# Mutating a minibinder against an Anaeromyxobacter chaperone

The target is the nitrate reductase molybdenum cofactor assembly chaperone from Anaeromyxobacter.

Target sequence: MGGELYERLSELLEYPGPRVGERVAACIARLEARAPAARALREFERLLEGVPVGQLQESYTAAFDLDPSCSPHVGYRLLGPDSRRGTFLARLAARYRARGFSAGRELPDHLTVLLRFLAHAPDEPDRGELVGECLVPALSSLARELRRREHPYAPLAEAIQLVLEVDARGERAR

Starting binder sequence: MKKKKRKKRIKKIIRELIILKKEVKRQIVEILESDGEDIVEIIRLAILYDEIYFIIFEISKKL

This is the structural model for those sequences.
């Protein structure tokens, strides 16, 4: 289930291009039609209809690049501007190196990087803690803030939150 | 007129701060990829990164 879906969701959380609608449709196709996450992605798809990509790009930047309350960095969302965030970054980077995974030019705690990591390392020993204790709370916080602002990305964040919540339940059942 | 000039100056300052934030991010990534063992420097730069982020936000309220 998880790997390909997480790669597609990570791509959706990147700076949007002109084909973002096609990528949303591809994500929807990977989910059961009645899944809550699929419903959220259909809301996102509907909001994108008739919106020029440049306008969506401005909305993206205003939230994810310029507003700390919408920060896509899990460490920041969980800890705030705190010395423990530096330790968190270092721990993630070490885990990525151990798995041959690269964050590229991005900070290790960026949501897009973590989603790609889940796809890359489905058998990571501490995966359940990462999903349940870090990613689910961070996505819940982000989705709530984007919804409060009526941001066009709120449904996407909610979809990712829902996928992660299902994942977290599966990890606990193991 | 005065508002227009002030907003233009604020936008310029924001652009410079974004460049600085990206440079701080680049420095953190370099340390992390060179072993990640300089924890003190990572902590200092991460705090700086977040402070710049906050300053951009506070200044943006003036637009």

All structures and outcomes described here are computational predictions about the binding interface, and none has been measured.

## Trial 1: I18R

The mutation I18R, in the binder's first helix, is expected to make little difference. Isoleucine rests against target L66, and arginine keeps that contact while adding a salt bridge to target D65. Binder I56 also comes to touch target L66. The added contacts bring no clear gain, perhaps because the ion pair only repays the cost of ordering and desolvating a flexible side chain. The starting design remains the incumbent, the best design so far.

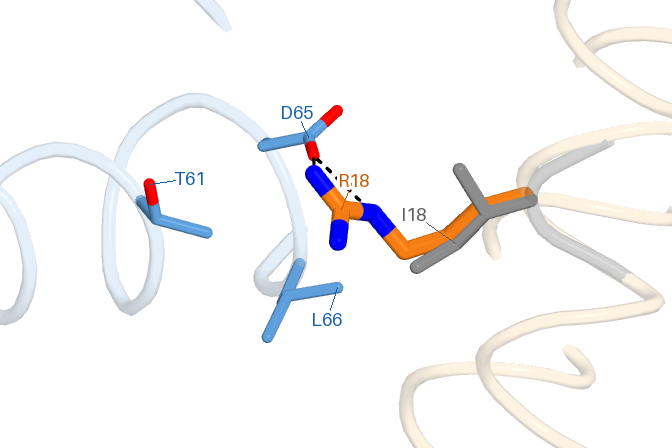
I18R, with the old side chain in gray, the new one in orange, and target T61, D65 and L66 in blue. These views use one predicted model apiece and draw its polar contacts as dashes; the text goes by what most predictions agree on, which may be fewer bonds.

## Trial 2: F57Y

In the second helix, F57Y comes out level with the incumbent in the prediction and is not kept. Either ring lies against target D67 and P68. Tyrosine's hydroxyl picks up no hydrogen bond to the target, which may explain why the swap is neutral.

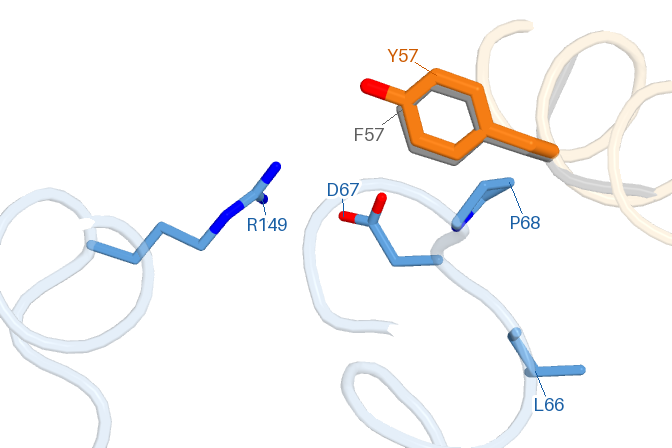
F57Y beside target L66, D67, P68 and R149.

## Trial 3: I42S

I42S is expected to hurt, so isoleucine stays. From the second helix it covers target G86, whereas serine makes no lasting contact. Glycine leaves an open patch on a helix surface, and a nonpolar side chain probably fills it better than a short polar one. A new salt bridge between binder D35 and target R97 does not make up the difference.

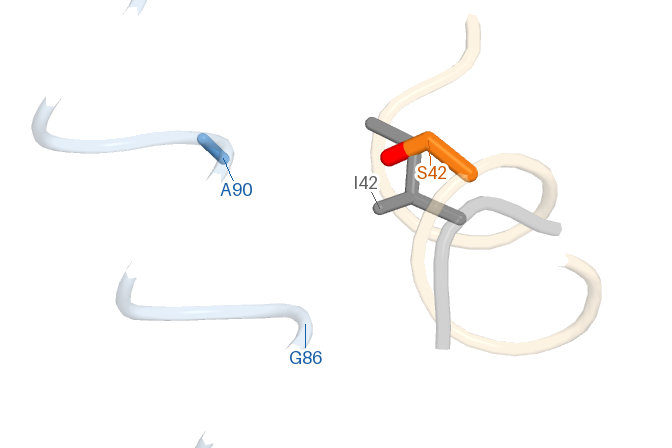
I42S with target G86 and A90.

## Trial 4: K7R

The prediction is essentially unchanged by K7R, and the incumbent stands. At this position early in the first helix, neither lysine nor arginine holds a contact with the target. Exchanging one positive residue for another away from the interface would be expected to matter little.

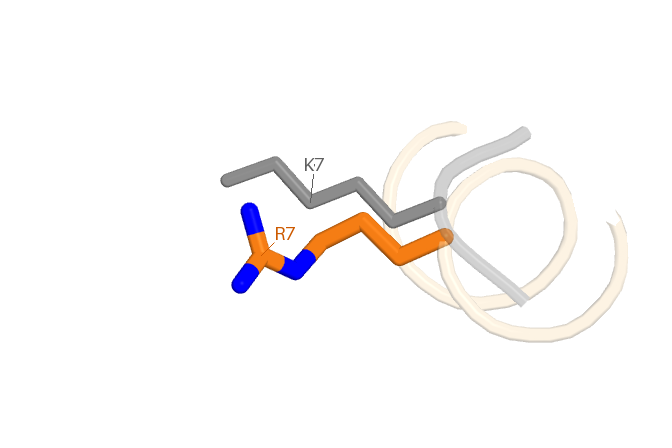
K7R, with no target residue near enough to be drawn.

## Trial 5: K25D

K25D is computed to be strongly unfavorable and is discarded. In the incumbent, this first-helix lysine forms a salt bridge with E106 and lies against L107, both in a target loop. With aspartate, the binder cannot be placed reliably, so there are no new contacts to interpret. A likely reason is that the short, acidic side chain supplies neither the reach nor the positive charge that this loop accommodates.

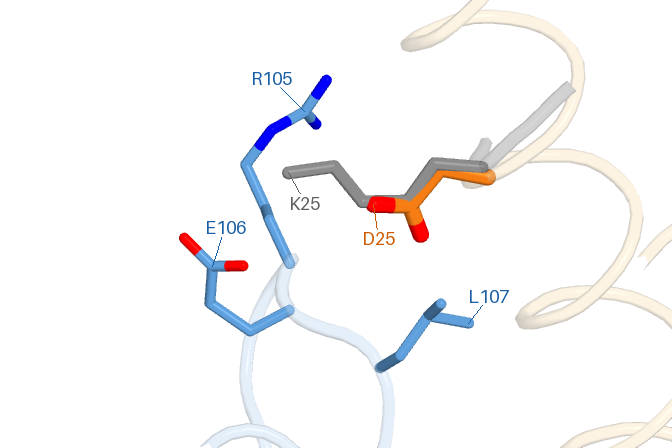
K25D near target R105, E106 and L107.

## Trial 6: E33Q

E33Q, late in the first helix, is computed to be neutral and is not carried forward. Glutamate only grazes target S102 and G104, while glutamine makes a hydrogen bond to the backbone of target G104. Such a bond at the rim of an interface may be worth little more than the bond to water that it replaces.

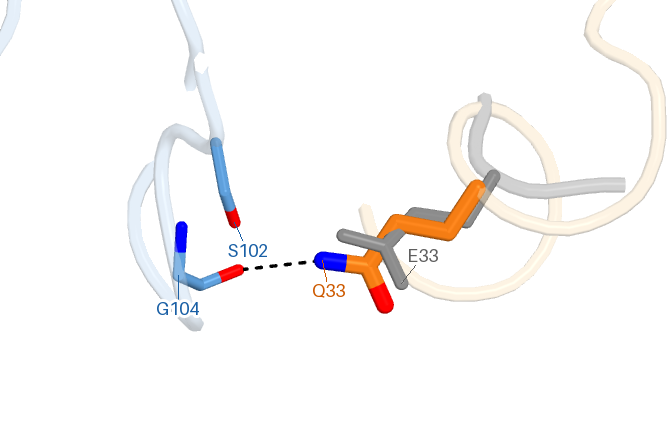
E33Q alongside target S102 and G104.

## Trial 7: V29Y

With V29Y, the design comes out far behind in the prediction, and valine is retained. This first-helix valine sits against target R105, and tyrosine touches both R105 and its neighbor G104. The contacts alone do not explain the loss. One possibility is that the ring is too bulky for the helix to settle well against this target loop.

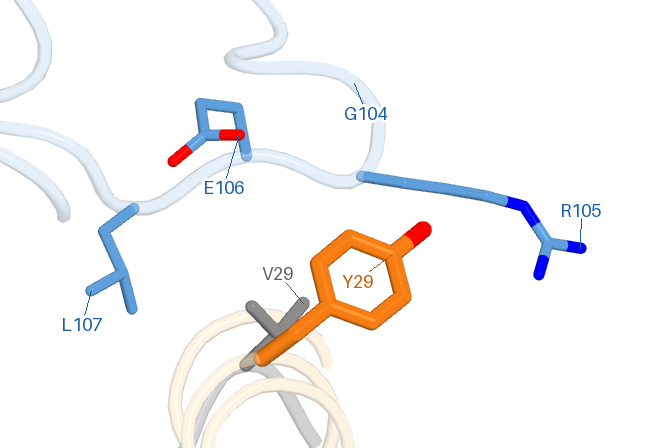
V29Y with target G104, R105, E106 and L107.

## Trial 8: V29A

V29A is expected to reduce affinity and is also dropped. Alanine gives up valine's contact with target R105 and finds no other. Binder F54 gains contacts with target P68, Y76 and P81, without rescuing the design. Read together with the tyrosine result, this suggests that position 29 needs an intermediate size, enough to reach the loop without crowding it.

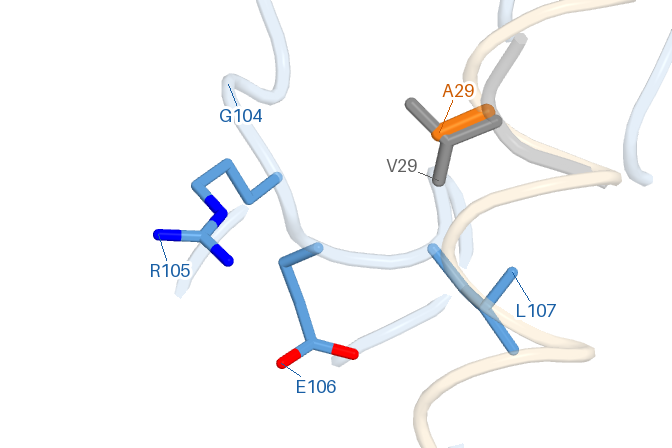
V29A next to the target stretch from G104 to L107.

## Trial 9: Y53S

Y53S, in the second helix, is expected to help, and this design becomes the incumbent. Tyrosine makes a hydrogen bond to the backbone of target F64 and touches target D65, L66, D67, P68 and S71. Serine merely brushes P68. Elsewhere, binder L32 gains a contact with target L89.

The lost contacts do not account for an improvement. The large ring may have been a strained fit, and removing it may let the helices sit better elsewhere. A residue that touches much of the target is not necessarily contributing to predicted affinity.

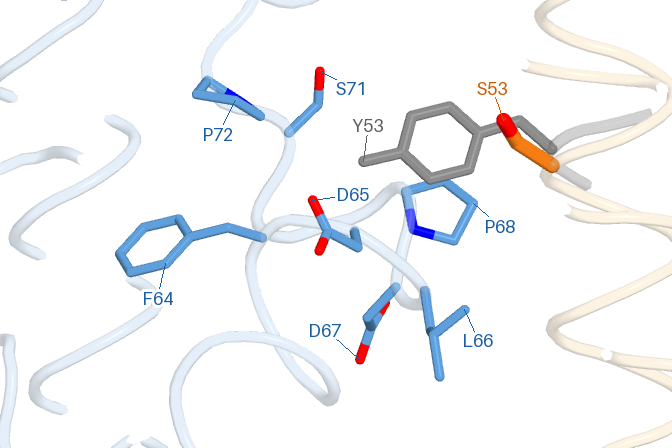
Y53S among target residues including F64, D65, L66, D67, P68 and S71.

## Trial 10: I43L

Made on the incumbent that now carries S53, I43L is computed to be unfavorable and is not kept. Both isomers reach from the second helix to target S83 and G86, so the contacts offer no explanation. Isoleucine branches closer to the backbone than leucine does, and that shape may better match the surface formed by these small residues.

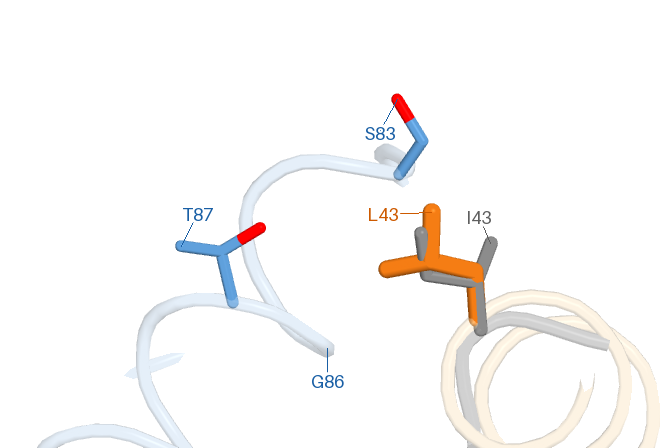
I43L facing target S83, G86 and T87.

## Trial 11: F57Y

F57Y, now combined with S53, is expected neither to help nor to hurt, and phenylalanine stays. As before, both rings contact target D67 and P68. Removing the bulky binder side chain one helical turn away has apparently created no role for a hydroxyl here.

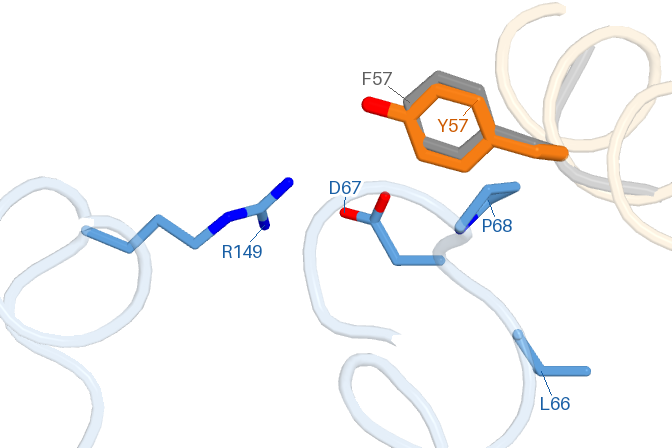
F57Y with target L66, D67, P68 and R149.

## Trial 12: D50L

D50L comes out behind in the prediction and is set aside. This second-helix aspartate nestles against target Y76 and P81 and forms a salt bridge with target R85. Leucine preserves the packing but cannot make the ion pair. The comparison suggests that the negative charge contributes something that nonpolar contact does not replace.

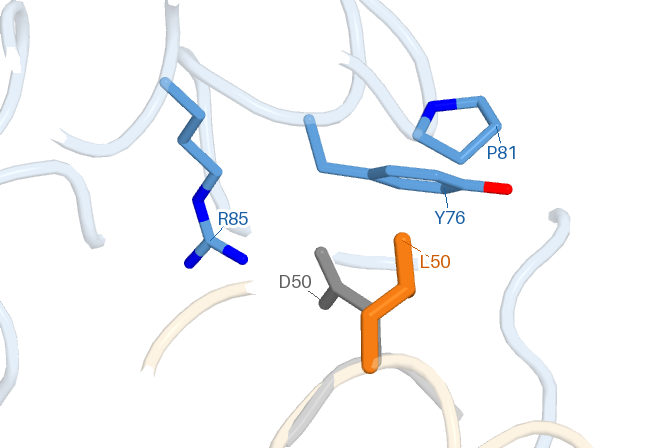
D50L beside target Y76, P81 and R85.

## Trial 13: E33Q

On the S53 incumbent, E33Q leaves predicted affinity about where it was and is not adopted. Glutamate's faint contact with target G104 again becomes a hydrogen bond from glutamine to that residue's backbone. The same result in both backgrounds supports the view that this bond adds little.

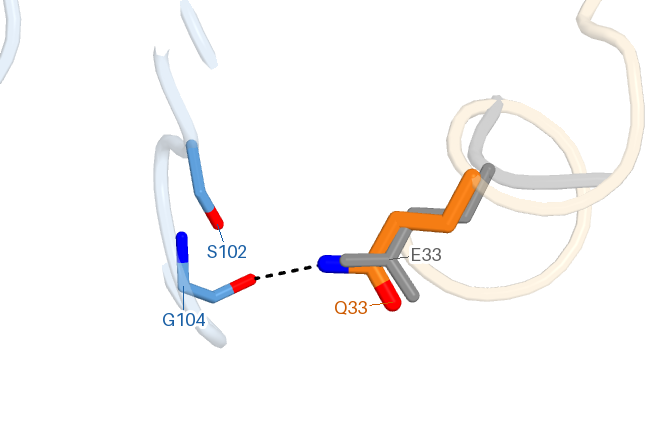
E33Q near target S102 and G104.

## Trial 14: K25F

K25F is expected to reduce affinity sharply, so lysine remains. The prediction yields no trustworthy arrangement of the complex. In principle phenylalanine could offer nonpolar surface to target L107, as lysine does, but it cannot pair with target E106. Since both an acidic and an aromatic replacement fare badly, the position probably depends on a positive charge carried on a slender, flexible chain.

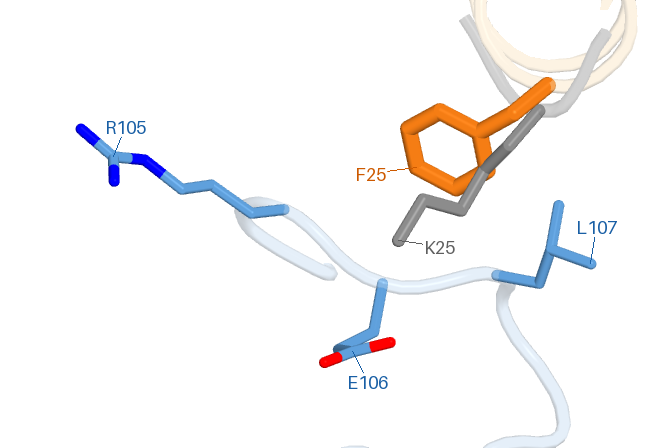
K25F with target R105, E106 and L107.

## Trial 15: V29Y

In the S53 background, V29Y is computed to be highly unfavorable and is rejected. Tyrosine touches target R105 just as valine does, but binder L32 loses its contact with target L89. That loss is consistent with a large ring nudging the first helix out of position, although crowding remains an inference.

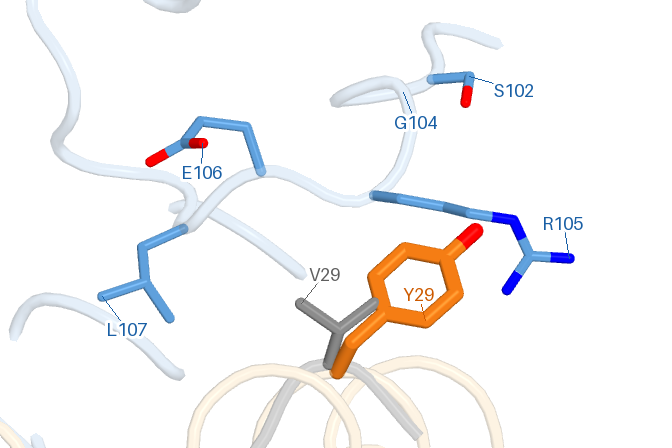
V29Y alongside target S102 and G104 through L107.

## Trial 16: A46Q

A46Q is expected to enhance affinity, and it joins Y53S in the new incumbent. Alanine, in the second helix, scarcely reaches target L89. Glutamine lies against target R85, G86 and L89 and makes hydrogen bonds to the backbone of target D82 and G86.

The longer side chain seems to fill unused space while finding partners for its amide. Unlike glutamine at binder position 33, it adds packing along with hydrogen bonding, and does so between established contact residues, which may be why it pays off.

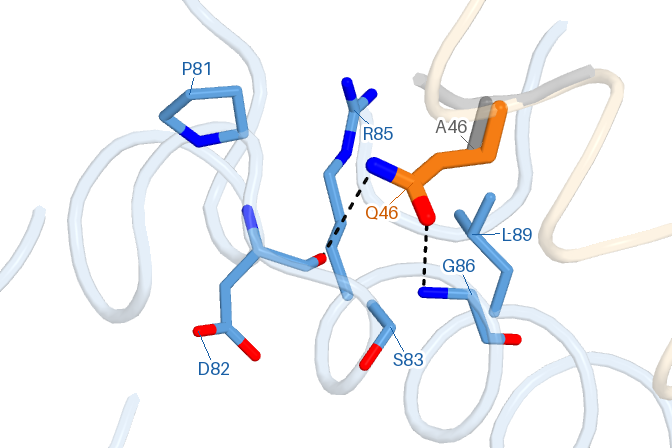
A46Q among target P81, D82, S83, R85, G86 and L89.

## Trial 17: I42V

I42V ties with the new incumbent in the prediction, so isoleucine is kept. Valine is one carbon smaller but still covers target G86. Given that serine lost this contact and fell behind, a branched nonpolar side chain appears to be what matters, with some latitude in length.

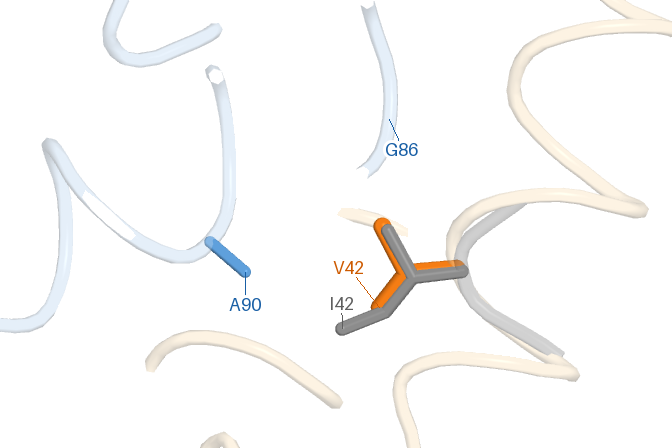
I42V opposite target G86 and A90.

## Trial 18: V29I

No appreciable change is computed for V29I, and the incumbent holds. Isoleucine maintains the contact with target R105 and extends to target E106. It shares valine's branching near the backbone, and probably falls within a tolerated size range that excludes both alanine and tyrosine.

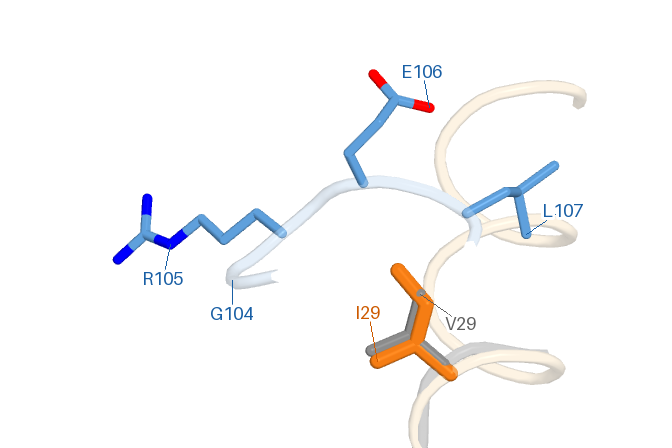
V29I beside target G104, R105, E106 and L107.

## Trial 19: D50K

D50K is expected to hurt greatly, and aspartate is retained. Lysine still touches target Y76 but loses the contact with target P81 and the salt bridge to target R85. The disturbance also spreads: binder I18 leaves target L66, binder I43 leaves target G86, and binder Q46 loses its hydrogen bond to that glycine. Removing the negative charge with leucine was unfavorable and reversing it is more so, plausibly because lysine repels R85.

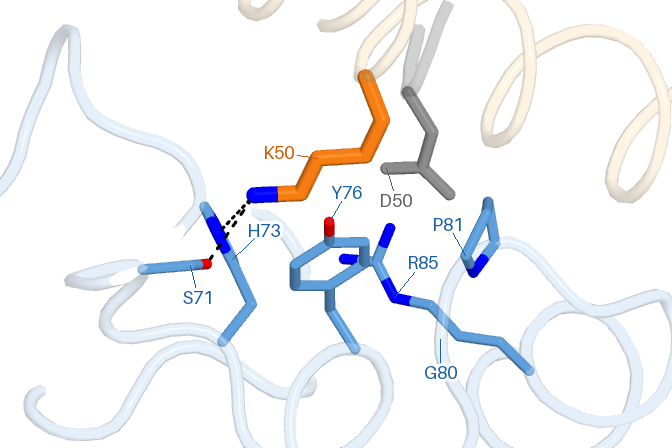
D50K with target S71, H73, Y76, G80, P81 and R85.

## The final design and what the target favors

The best design overall carries Y53S and A46Q. It comes out ahead of the starting binder in the prediction, and its interface is modelled with confidence.

Final binder sequence: MKKKKRKKRIKKIIRELIILKKEVKRQIVEILESDGEDIVEIIRLQILYDEISFIIFEISKKL

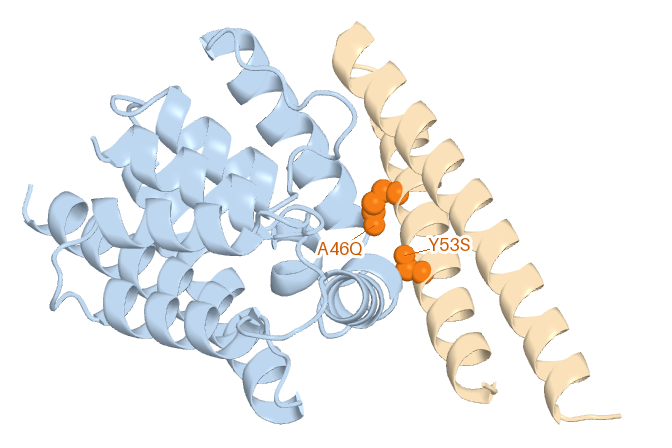
The whole final complex, with the target in pale blue, the binder in pale orange, and the mutated side chains Q46 and S53 as orange spheres.

The predictions favor a complementary charge on each binder helix: lysine at position 25 for target E106, and aspartate at position 50 for target R85. Every replacement tried at these sites, whether nonpolar or oppositely charged, is computed to be unfavorable.

Around target G86, they favor a close fit from the second helix. That means isoleucine or valine over serine at binder position 42, isoleucine over leucine at 43, and glutamine over alanine at 46, where it both packs and bonds to the target backbone. Against target R105, binder position 29 is best served by a medium, branched side chain such as valine or isoleucine. Tyrosine is best avoided there and at position 53, where the much smaller serine comes out ahead.

Further modelled contacts include binder I18 with target L66, binder K21 with the backbone of target D65, binder I28 and Y49 with target L107, and binder L32 with target A90, A93 and P108. Of these binder residues only I18 is mutated, so the preferences of the others remain open. The substitutions tried at binder positions 7, 18, 33 and 57 change little, even when they add a salt bridge or hydrogen bond. For this target, the predictions favor preserving the charge pairs made by K25 and D50 and matching side-chain size and shape to the surface around them.